# A nanobody against a DUF4440 domain-containing protein

The surface this nanobody covers on its target, a DUF4440 domain-containing protein from Actinomycetota, centres on a helix bearing aromatic, aliphatic and acidic side chains. Around it lie a loop with consecutive prolines, a small stretch of strand and a proline-rich C-terminal tail.

Target sequence: MDATAGIHEGNEKFKRAVREADSATPPSLYTRDGKILPPNADAVSGSDSIADFWESFFELGITEARPVTQEVIPMGEYALEVGEFSVFSKDDLVDRGKIMVLWKKEDGVWKMHRDTWNSSVPLPEP

Starting nanobody: QVQLQESGGGLVQPGGSLRLSCAASGRTSSLFAYGWFRQAPGKGREFVASIRGDGGRTDYTDSVKGRFTISRDNAKNTMYLQMNNLKPEDTATYYCARGLAFMNLPSTPGYLHWGQGTQVTVSS

Folding the sequences together gives this model.
Amino acid sequence: MDATAGIHEGNEKFKRAVREADSATPPSLYTRDGKILPPNADAVSGSDSIADFWESFFELGITEARPVTQEVIPMGEYALEVGEFSVFSKDDLVDRGKIMVLWKKEDGVWKMHRDTWNSSVPLPEP
Amino acid sequence: QVQLQESGGGLVQPGGSLRLSCAASGRTSSLFAYGWFRQAPGKGREFVASIRGDGGRTDYTDSVKGRFTISRDNAKNTMYLQMNNLKPEDTATYYCARGLAFMNLPSTPGYLHWGQGTQVTVSS
Repeated sequence: MDATAGIHEGNEKFKRAVREADSATPPSLYTRDGKILPPNADAVSGSDSIADFWESFFELGITEARPVTQEVIPMGEYALEVGEFSVFSKDDLVDRGKIMVLWKKEDGVWKMHRDTWNSSVPLPEP
Repeated sequence: QVQLQESGGGLVQPGGSLRLSCAASGRTSSLFAYGWFRQAPGKGREFVASIRGDGGRTDYTDSVKGRFTISRDNAKNTMYLQMNNLKPEDTATYYCARGLAFMNLPSTPGYLHWGQGTQVTVSS
């Protein structure tokens, strides 16, 4: 499966996990040594910690995430995805921004290796 | 179901002190952020203070700087607001709130869980 198709499939699984508040599946969407690199927080690595991250996310009431891929740069067994995201609590937009995700083909399956994003919502003025 | 519960409000004379508590149910996480907001009758909800789940960054609105202190006790899953040198203008219903640390903490859209509020009245 080429990188673009593999990334699309991975993103569809991720979107489904969010809609279903499934914190058990997301660790398998990352490589064995994959990391989540959120803004304003420490990096998250390891299956238990990745599950814990997504469980916190769902506990706060996030019900939908919409990644939109704009660019895929294949680099052999790796591929760089650049795009945008939006996240919702029910029908309310909670955050939007940009993603840059390094994907890696692991055991024939494209998985997130380094998952990073940052918000495009301006900080409140002082 | 209530996920945040405020306590510690009451009636106090000007110059007095109160300590508000916000007990959170559920797990603790360094990914959470906590805030206090207040609403006086006929006014909008106003940001007061916030603290990140890791206990690092705090923020305060200008009118409370030097008088109010926000803190957390991770073992008790509880956030506090120590309010000193209270003024009649501090009279309001105080709400605690919880959101994610990577969101815009001084604004209400970044907070997804809200308490029911506790009344603080400073008699003039």

All structures and binding effects described here are computed predictions, not measurements. Numbering is sequential along each chain and follows no antibody scheme.

In the starting model, CDR1 lies along the target helix from D52 to L60, and CDR2 meets target N40. CDR3 spans the helix, the P38–P39 loop, V94 on the strand and the tail from V121 to P124. Each round makes one replacement in the baseline, the best design so far.

## The proline loop and the neighbouring helix

Round 1 makes F102T in CDR3, where the phenylalanine rests against target P38, P39, F53, F57 and W117. The result is a predicted gain, and T102 enters the baseline. Threonine keeps only target P39 and F53, while the backbone of binder A101 gains a hydrogen bond to target N40. A smaller side chain may let CDR3 settle more comfortably against the target loop.

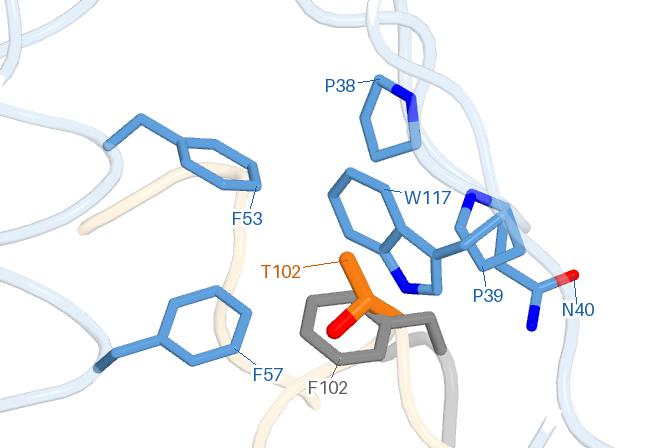
F102T beside target P38, P39, N40, F53, F57 and W117, with the old side chain gray, the new one orange and target residues blue. These views use one predicted model apiece and draw its polar contacts as dashes; some don't hold up in repeat predictions, and the text doesn't count them.

Round 2 tries L31G in CDR1, removing a leucine that contacts target F53 and S56. The prediction is essentially unchanged, and the baseline keeps L31. Glycine only grazes S56, binder A101 loses its hydrogen bond, and binder D54 nears the like-charged target D42. New contacts of binder F32 with target E59 and binder L100 with target I62 may offset these costs.

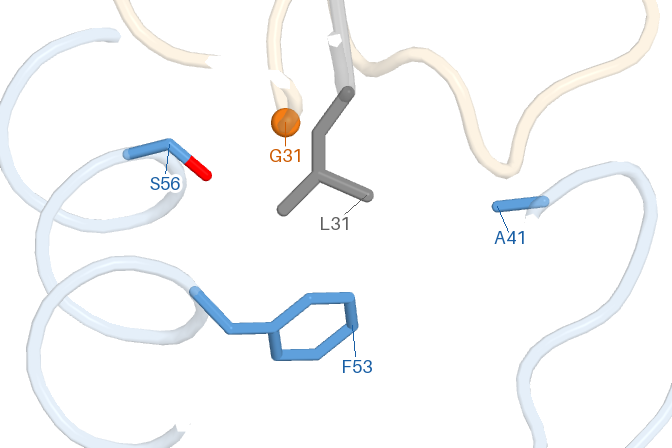
L31G with target A41, F53 and S56.

## The margins of the CDR3 footprint

In round 3, P109E replaces a CDR3 proline that just brushes target V94. The variant underperforms in silico and is dropped. Glutamate makes no more of V94, although binder N104 gains a hydrogen bond to the backbone of target P122. The contacts do not explain the loss; proline may help hold the loop's shape.

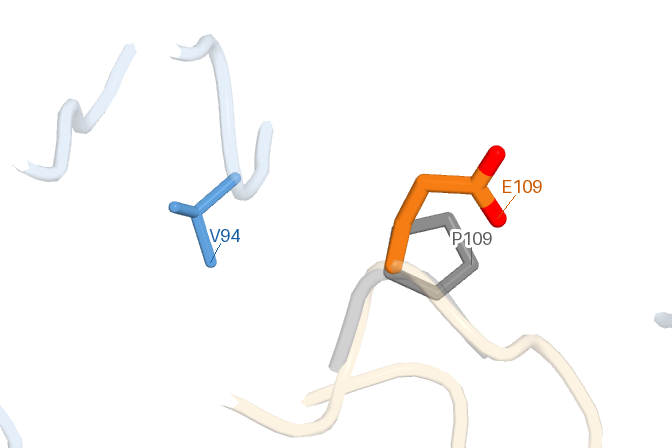
P109E with target V94.

Round 4 introduces G99D at a CDR3 glycine in marginal contact with target L60. A large predicted loss follows, so G99 stays. The complex cannot be modelled with confidence, leaving no contacts to interpret. Possibly there is no room for a side chain, or the loop needs a backbone conformation that favors glycine.

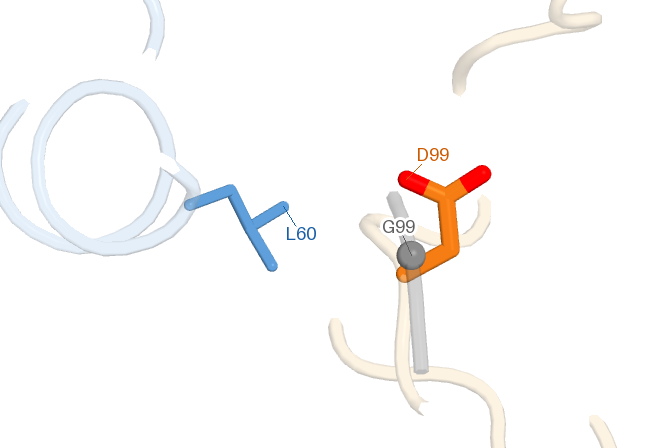
G99D with target L60.

Round 5 tests L105R, at a CDR3 leucine that scarcely reaches target L123. This brings a predicted loss and is not kept. Arginine is equally peripheral, so direct contacts offer no explanation. The leucine might instead support the nanobody's own loop.

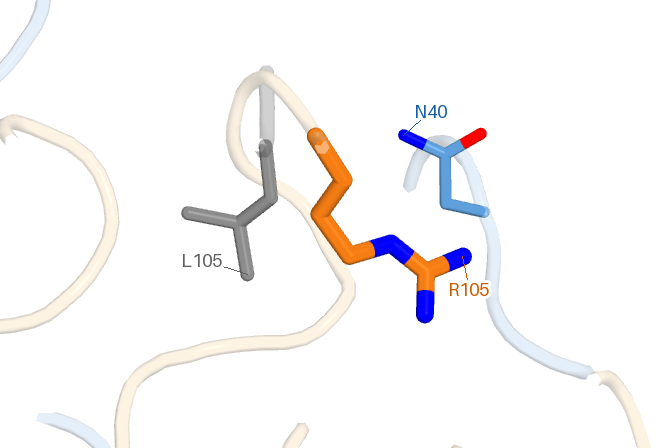
L105R with target N40.

## CDR3 across the helix and adjoining loops

Round 6 makes L100H in CDR3, where leucine lies against target S56, F57 and L60. The variant outperforms the baseline by a wide margin in silico, and H100 is carried forward. Histidine retains those partners, adds target F53 and forms a hydrogen bond to S56. A compact ring with polar nitrogens plausibly suits a serine hydroxyl set among hydrophobic residues. Nearby, binder F32, T102 and M103 pick up target E59, P38 and F57, respectively, while M103 leaves target D95 and binder A101 loses its bond to N40.

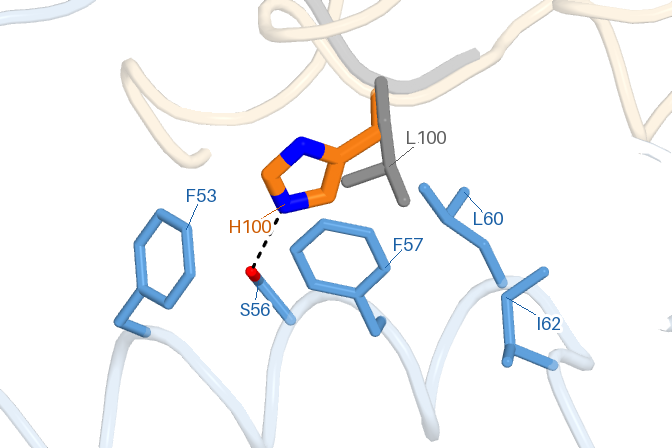
L100H among target F53, S56, F57, L60 and I62.

Round 7 brings T102R to the threonine now touching target P38, P39 and F53. The predicted loss is large, and T102 remains. No reliable bound arrangement emerges. A long, charged side chain is probably hard to accommodate in this mostly nonpolar site, consistent with threonine's advantage over phenylalanine.

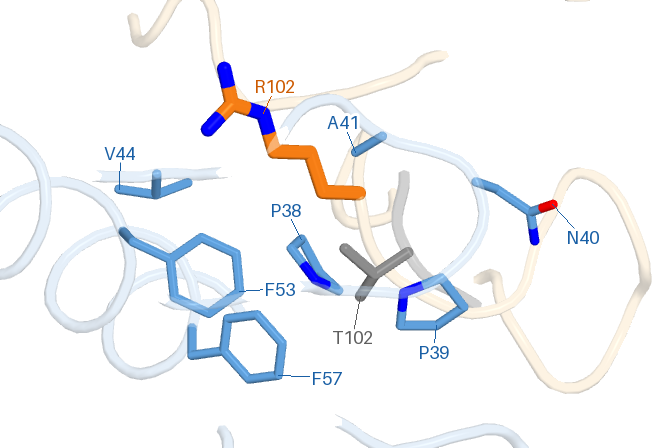
T102R with target P38, P39, N40, A41, V44, F53 and F57.

In round 8, H100F replaces the histidine that contacts target F53, S56, F57 and L60 and hydrogen-bonds to S56. It underperforms badly in silico and is discarded. Phenylalanine touches the same residues but cannot form the hydrogen bond; binder L31 also loses target S56, and binder M103 loses target F57. This suggests that histidine's polarity or smaller size matters beyond simply supplying a ring.

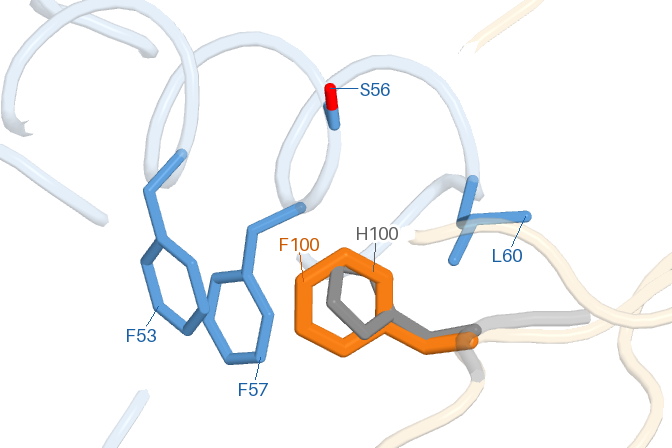
H100F against target F53, S56, F57 and L60.

Round 9 tries R98F at the base of CDR3. This arginine pairs with target E59 in the starting model but rests on target L60 in the current baseline. The outcome is a large predicted loss, leaving R98 in place. Phenylalanine still meets L60, and binder F32 loses target E59. So small a contact change hardly explains the result; positive charge near the acidic helix, or support for the loop base, may matter.

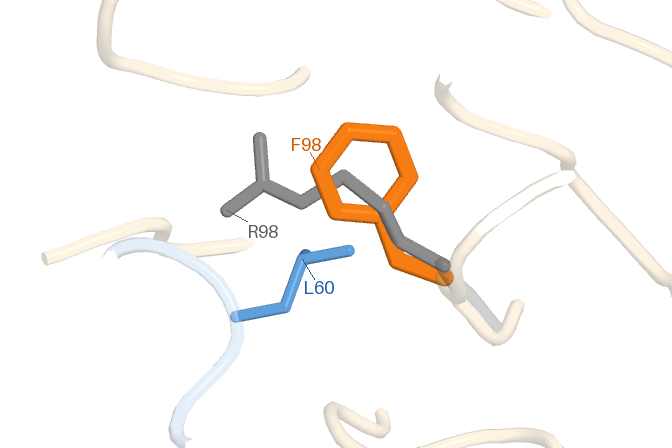
R98F with target L60.

Round 10 makes G99N at the glycine that skims target L60. The design falls far below the baseline in silico and is set aside. Asparagine barely engages L60 either. Binder A101 regains its backbone bond to target N40 and binder M103 regains target D95, while binder F32 loses target E59. Since neutral asparagine and charged aspartate both fare poorly, limited space or backbone geometry is a likelier cause than charge.

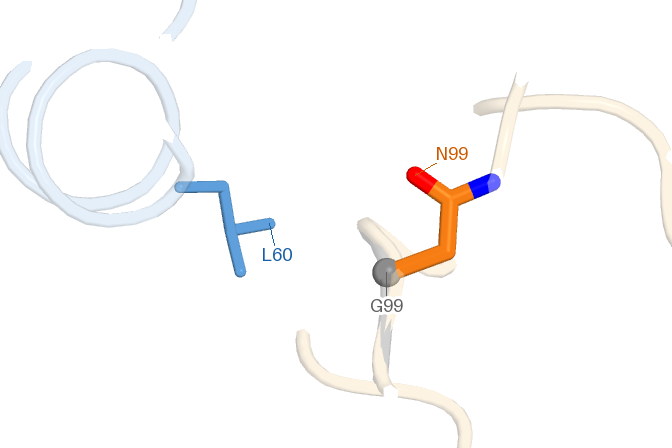
G99N beside target L60.

Round 11 introduces L112P late in CDR3, where leucine bridges target L60, I62 and V94. A large predicted loss keeps L112 in the baseline. Proline holds only L60, and a new contact between binder D62 and target P126 does not compensate. Proline probably lacks the reach to cover this hydrophobic patch, and may also constrain the backbone.

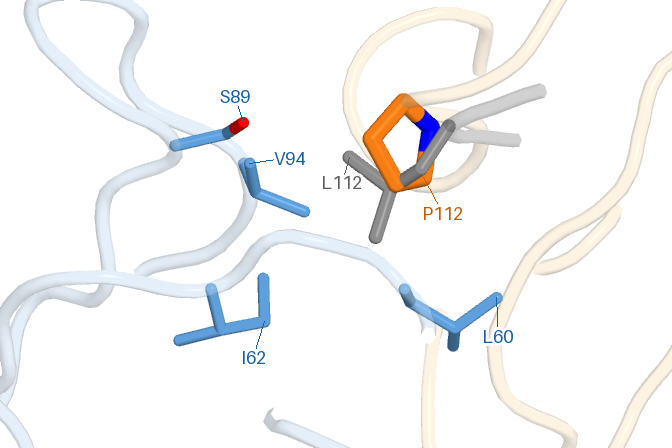
L112P with target L60, I62, S89 and V94.

Round 12 tests H100Y, exchanging the histidine that sits against target F53, F57 and L60 and bonds to S56. It strongly underperforms in silico, so H100 stays. Tyrosine contacts target F57, L60 and I62, abandoning F53 and S56. Binder L31, F32 and P106 lose target S56, E59 and L123, respectively, while binder V2 gains E59. As with phenylalanine, the larger ring seems unable to reproduce histidine's fit, and its hydroxyl does not restore the hydrogen bond.

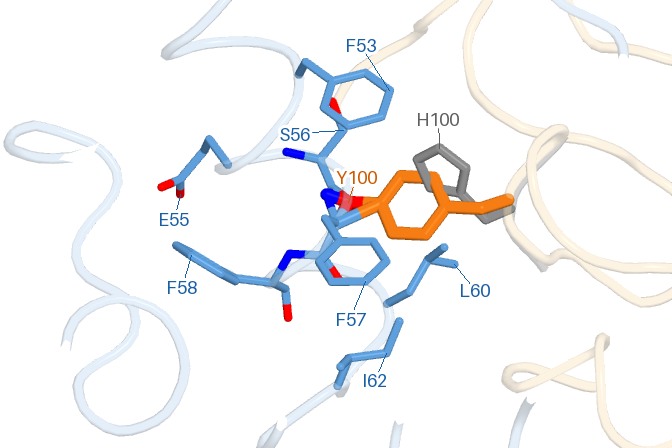
H100Y among target F53, S56, F57, L60, I62 and their neighbours.

In round 13, T102W replaces the threonine lying against target P38, P39 and F53. The model predicts a large loss, and the replacement is rejected. Tryptophan reaches target P39, F57 and W117, with a backbone hydrogen bond to N40. However, binder H100 loses packing against target S56, M103 loses target F57, and H113 loses its bond to the backbone of target L60. Bulk here appears to unsettle the rest of CDR3, which fits threonine outperforming all three larger residues.

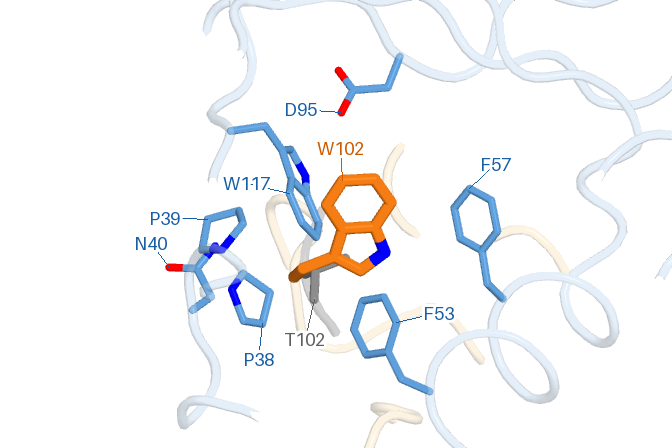
T102W with target P38, P39, N40, F53, F57, D95 and W117.

## The C-terminal tail and the strand patch

Round 14 makes P106F at a CDR3 proline that contacts target L123 and P124. This yields a predicted gain, and F106 joins the baseline. Phenylalanine has the same partners, while binder N104 loses both its contact with target L123 and its hydrogen bond to the backbone of target V121. The contacts alone do not account for the gain, though a broad aromatic face may cover the nonpolar tail better.

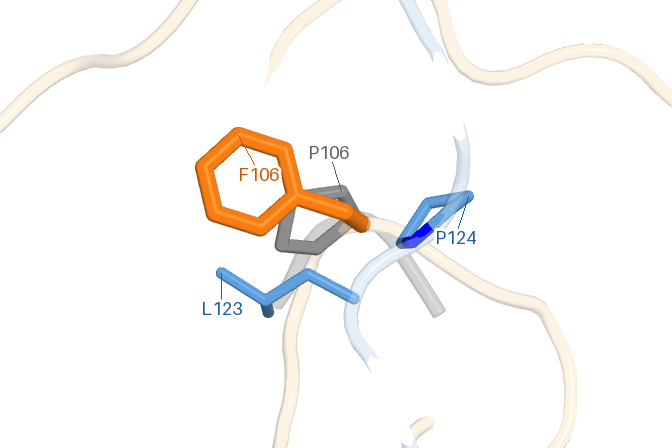
P106F against target L123 and P124.

Round 15 tries L112V at the leucine spanning target L60, I62 and V94. The predicted loss is large, and leucine is retained. Valine touches only L60, although binder S107 gains target P124. Valine and proline give up the same partners, suggesting that this position needs reach as well as hydrophobicity.

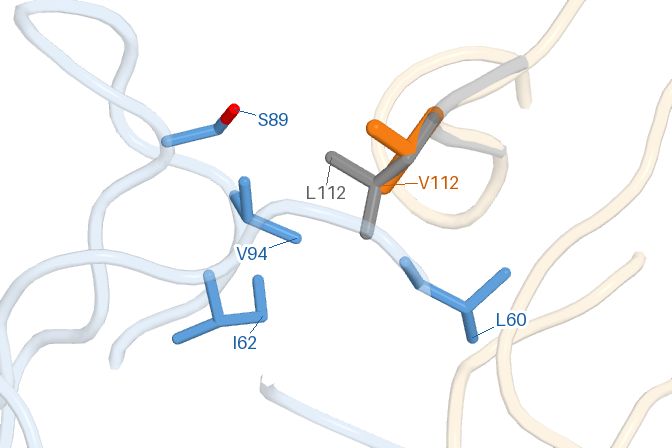
L112V beside target L60, I62, S89 and V94.

## The polar contacts of CDR2 and CDR1

Round 16 introduces R52S in CDR2, whose arginine leans on target N40 and hydrogen-bonds to its backbone. The variant performs about as well as the baseline in silico, and R52 stays. Serine makes no persistent target contact. The arginine's interaction therefore seems to contribute little, perhaps because ordering a flexible side chain costs about what the bond returns.

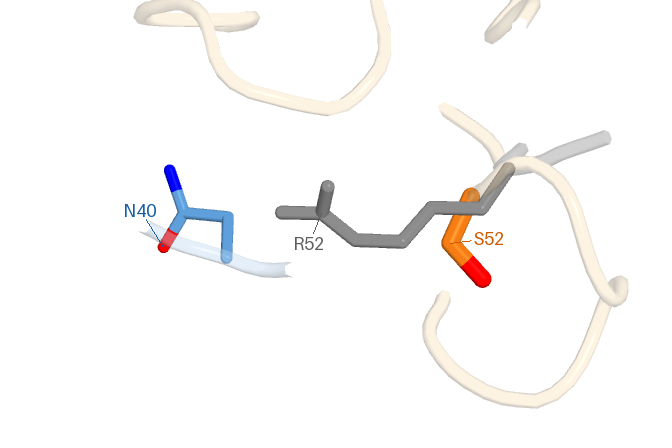
R52S with target N40.

Round 17 makes R27D in CDR1, where arginine forms salt bridges with target D52 and E59 and also lies against E59. The replacement gives a predicted loss and is not adopted. Aspartate forfeits the salt bridges and places a negative charge near E59. Exchanging attraction for repulsion is the likely cause.

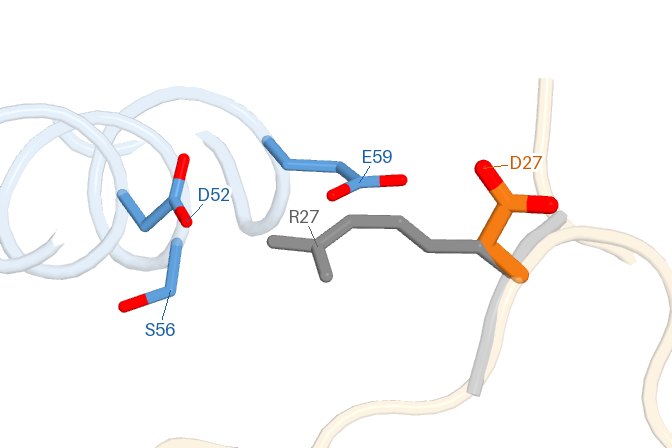
R27D with target D52, S56 and E59.

## The whole interface

The best design carries F102T, L100H and P106F. It far outperforms the starting nanobody in silico, and its interface is modelled with confidence.

Final nanobody: QVQLQESGGGLVQPGGSLRLSCAASGRTSSLFAYGWFRQAPGKGREFVASIRGDGGRTDYTDSVKGRFTISRDNAKNTMYLQMNNLKPEDTATYYCARGHATMNLFSTPGYLHWGQGTQVTVSS

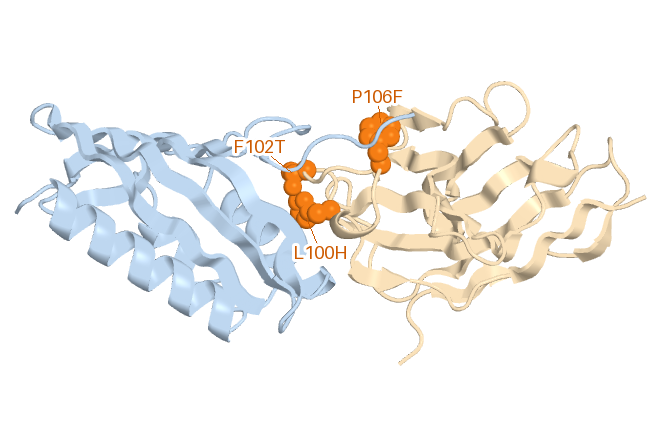
The final complex, with the target pale blue, the binder pale orange and side chains that differ from the start as orange spheres.

The predictions favor a binder whose CDR3 fits closely around the target helix. At binder position 100, they favor histidine, which contacts target F53, F57 and L60 while hydrogen-bonding to S56; leucine, phenylalanine and tyrosine all do much less well. Position 102 suits a small residue such as threonine against target P38, P39 and F53, even though large aromatics reach farther into the site. Position 112 needs leucine's reach across target L60, I62 and V94, and position 106 does better with phenylalanine than proline on the tail.

Around this core, the predictions favor arginine at binder position 27, facing target D52 and E59, along with binder R98 and G99. Binder L31 and R52 each tolerate the one smaller residue tried, so visible contacts are an imperfect guide to importance. The changes to avoid, as modelled, are a side chain at 99, larger rings at 100, bulk at 102, shortening at 112, an aromatic at 98, negative charge at 27, and the charged replacements L105R and P109E at the margins.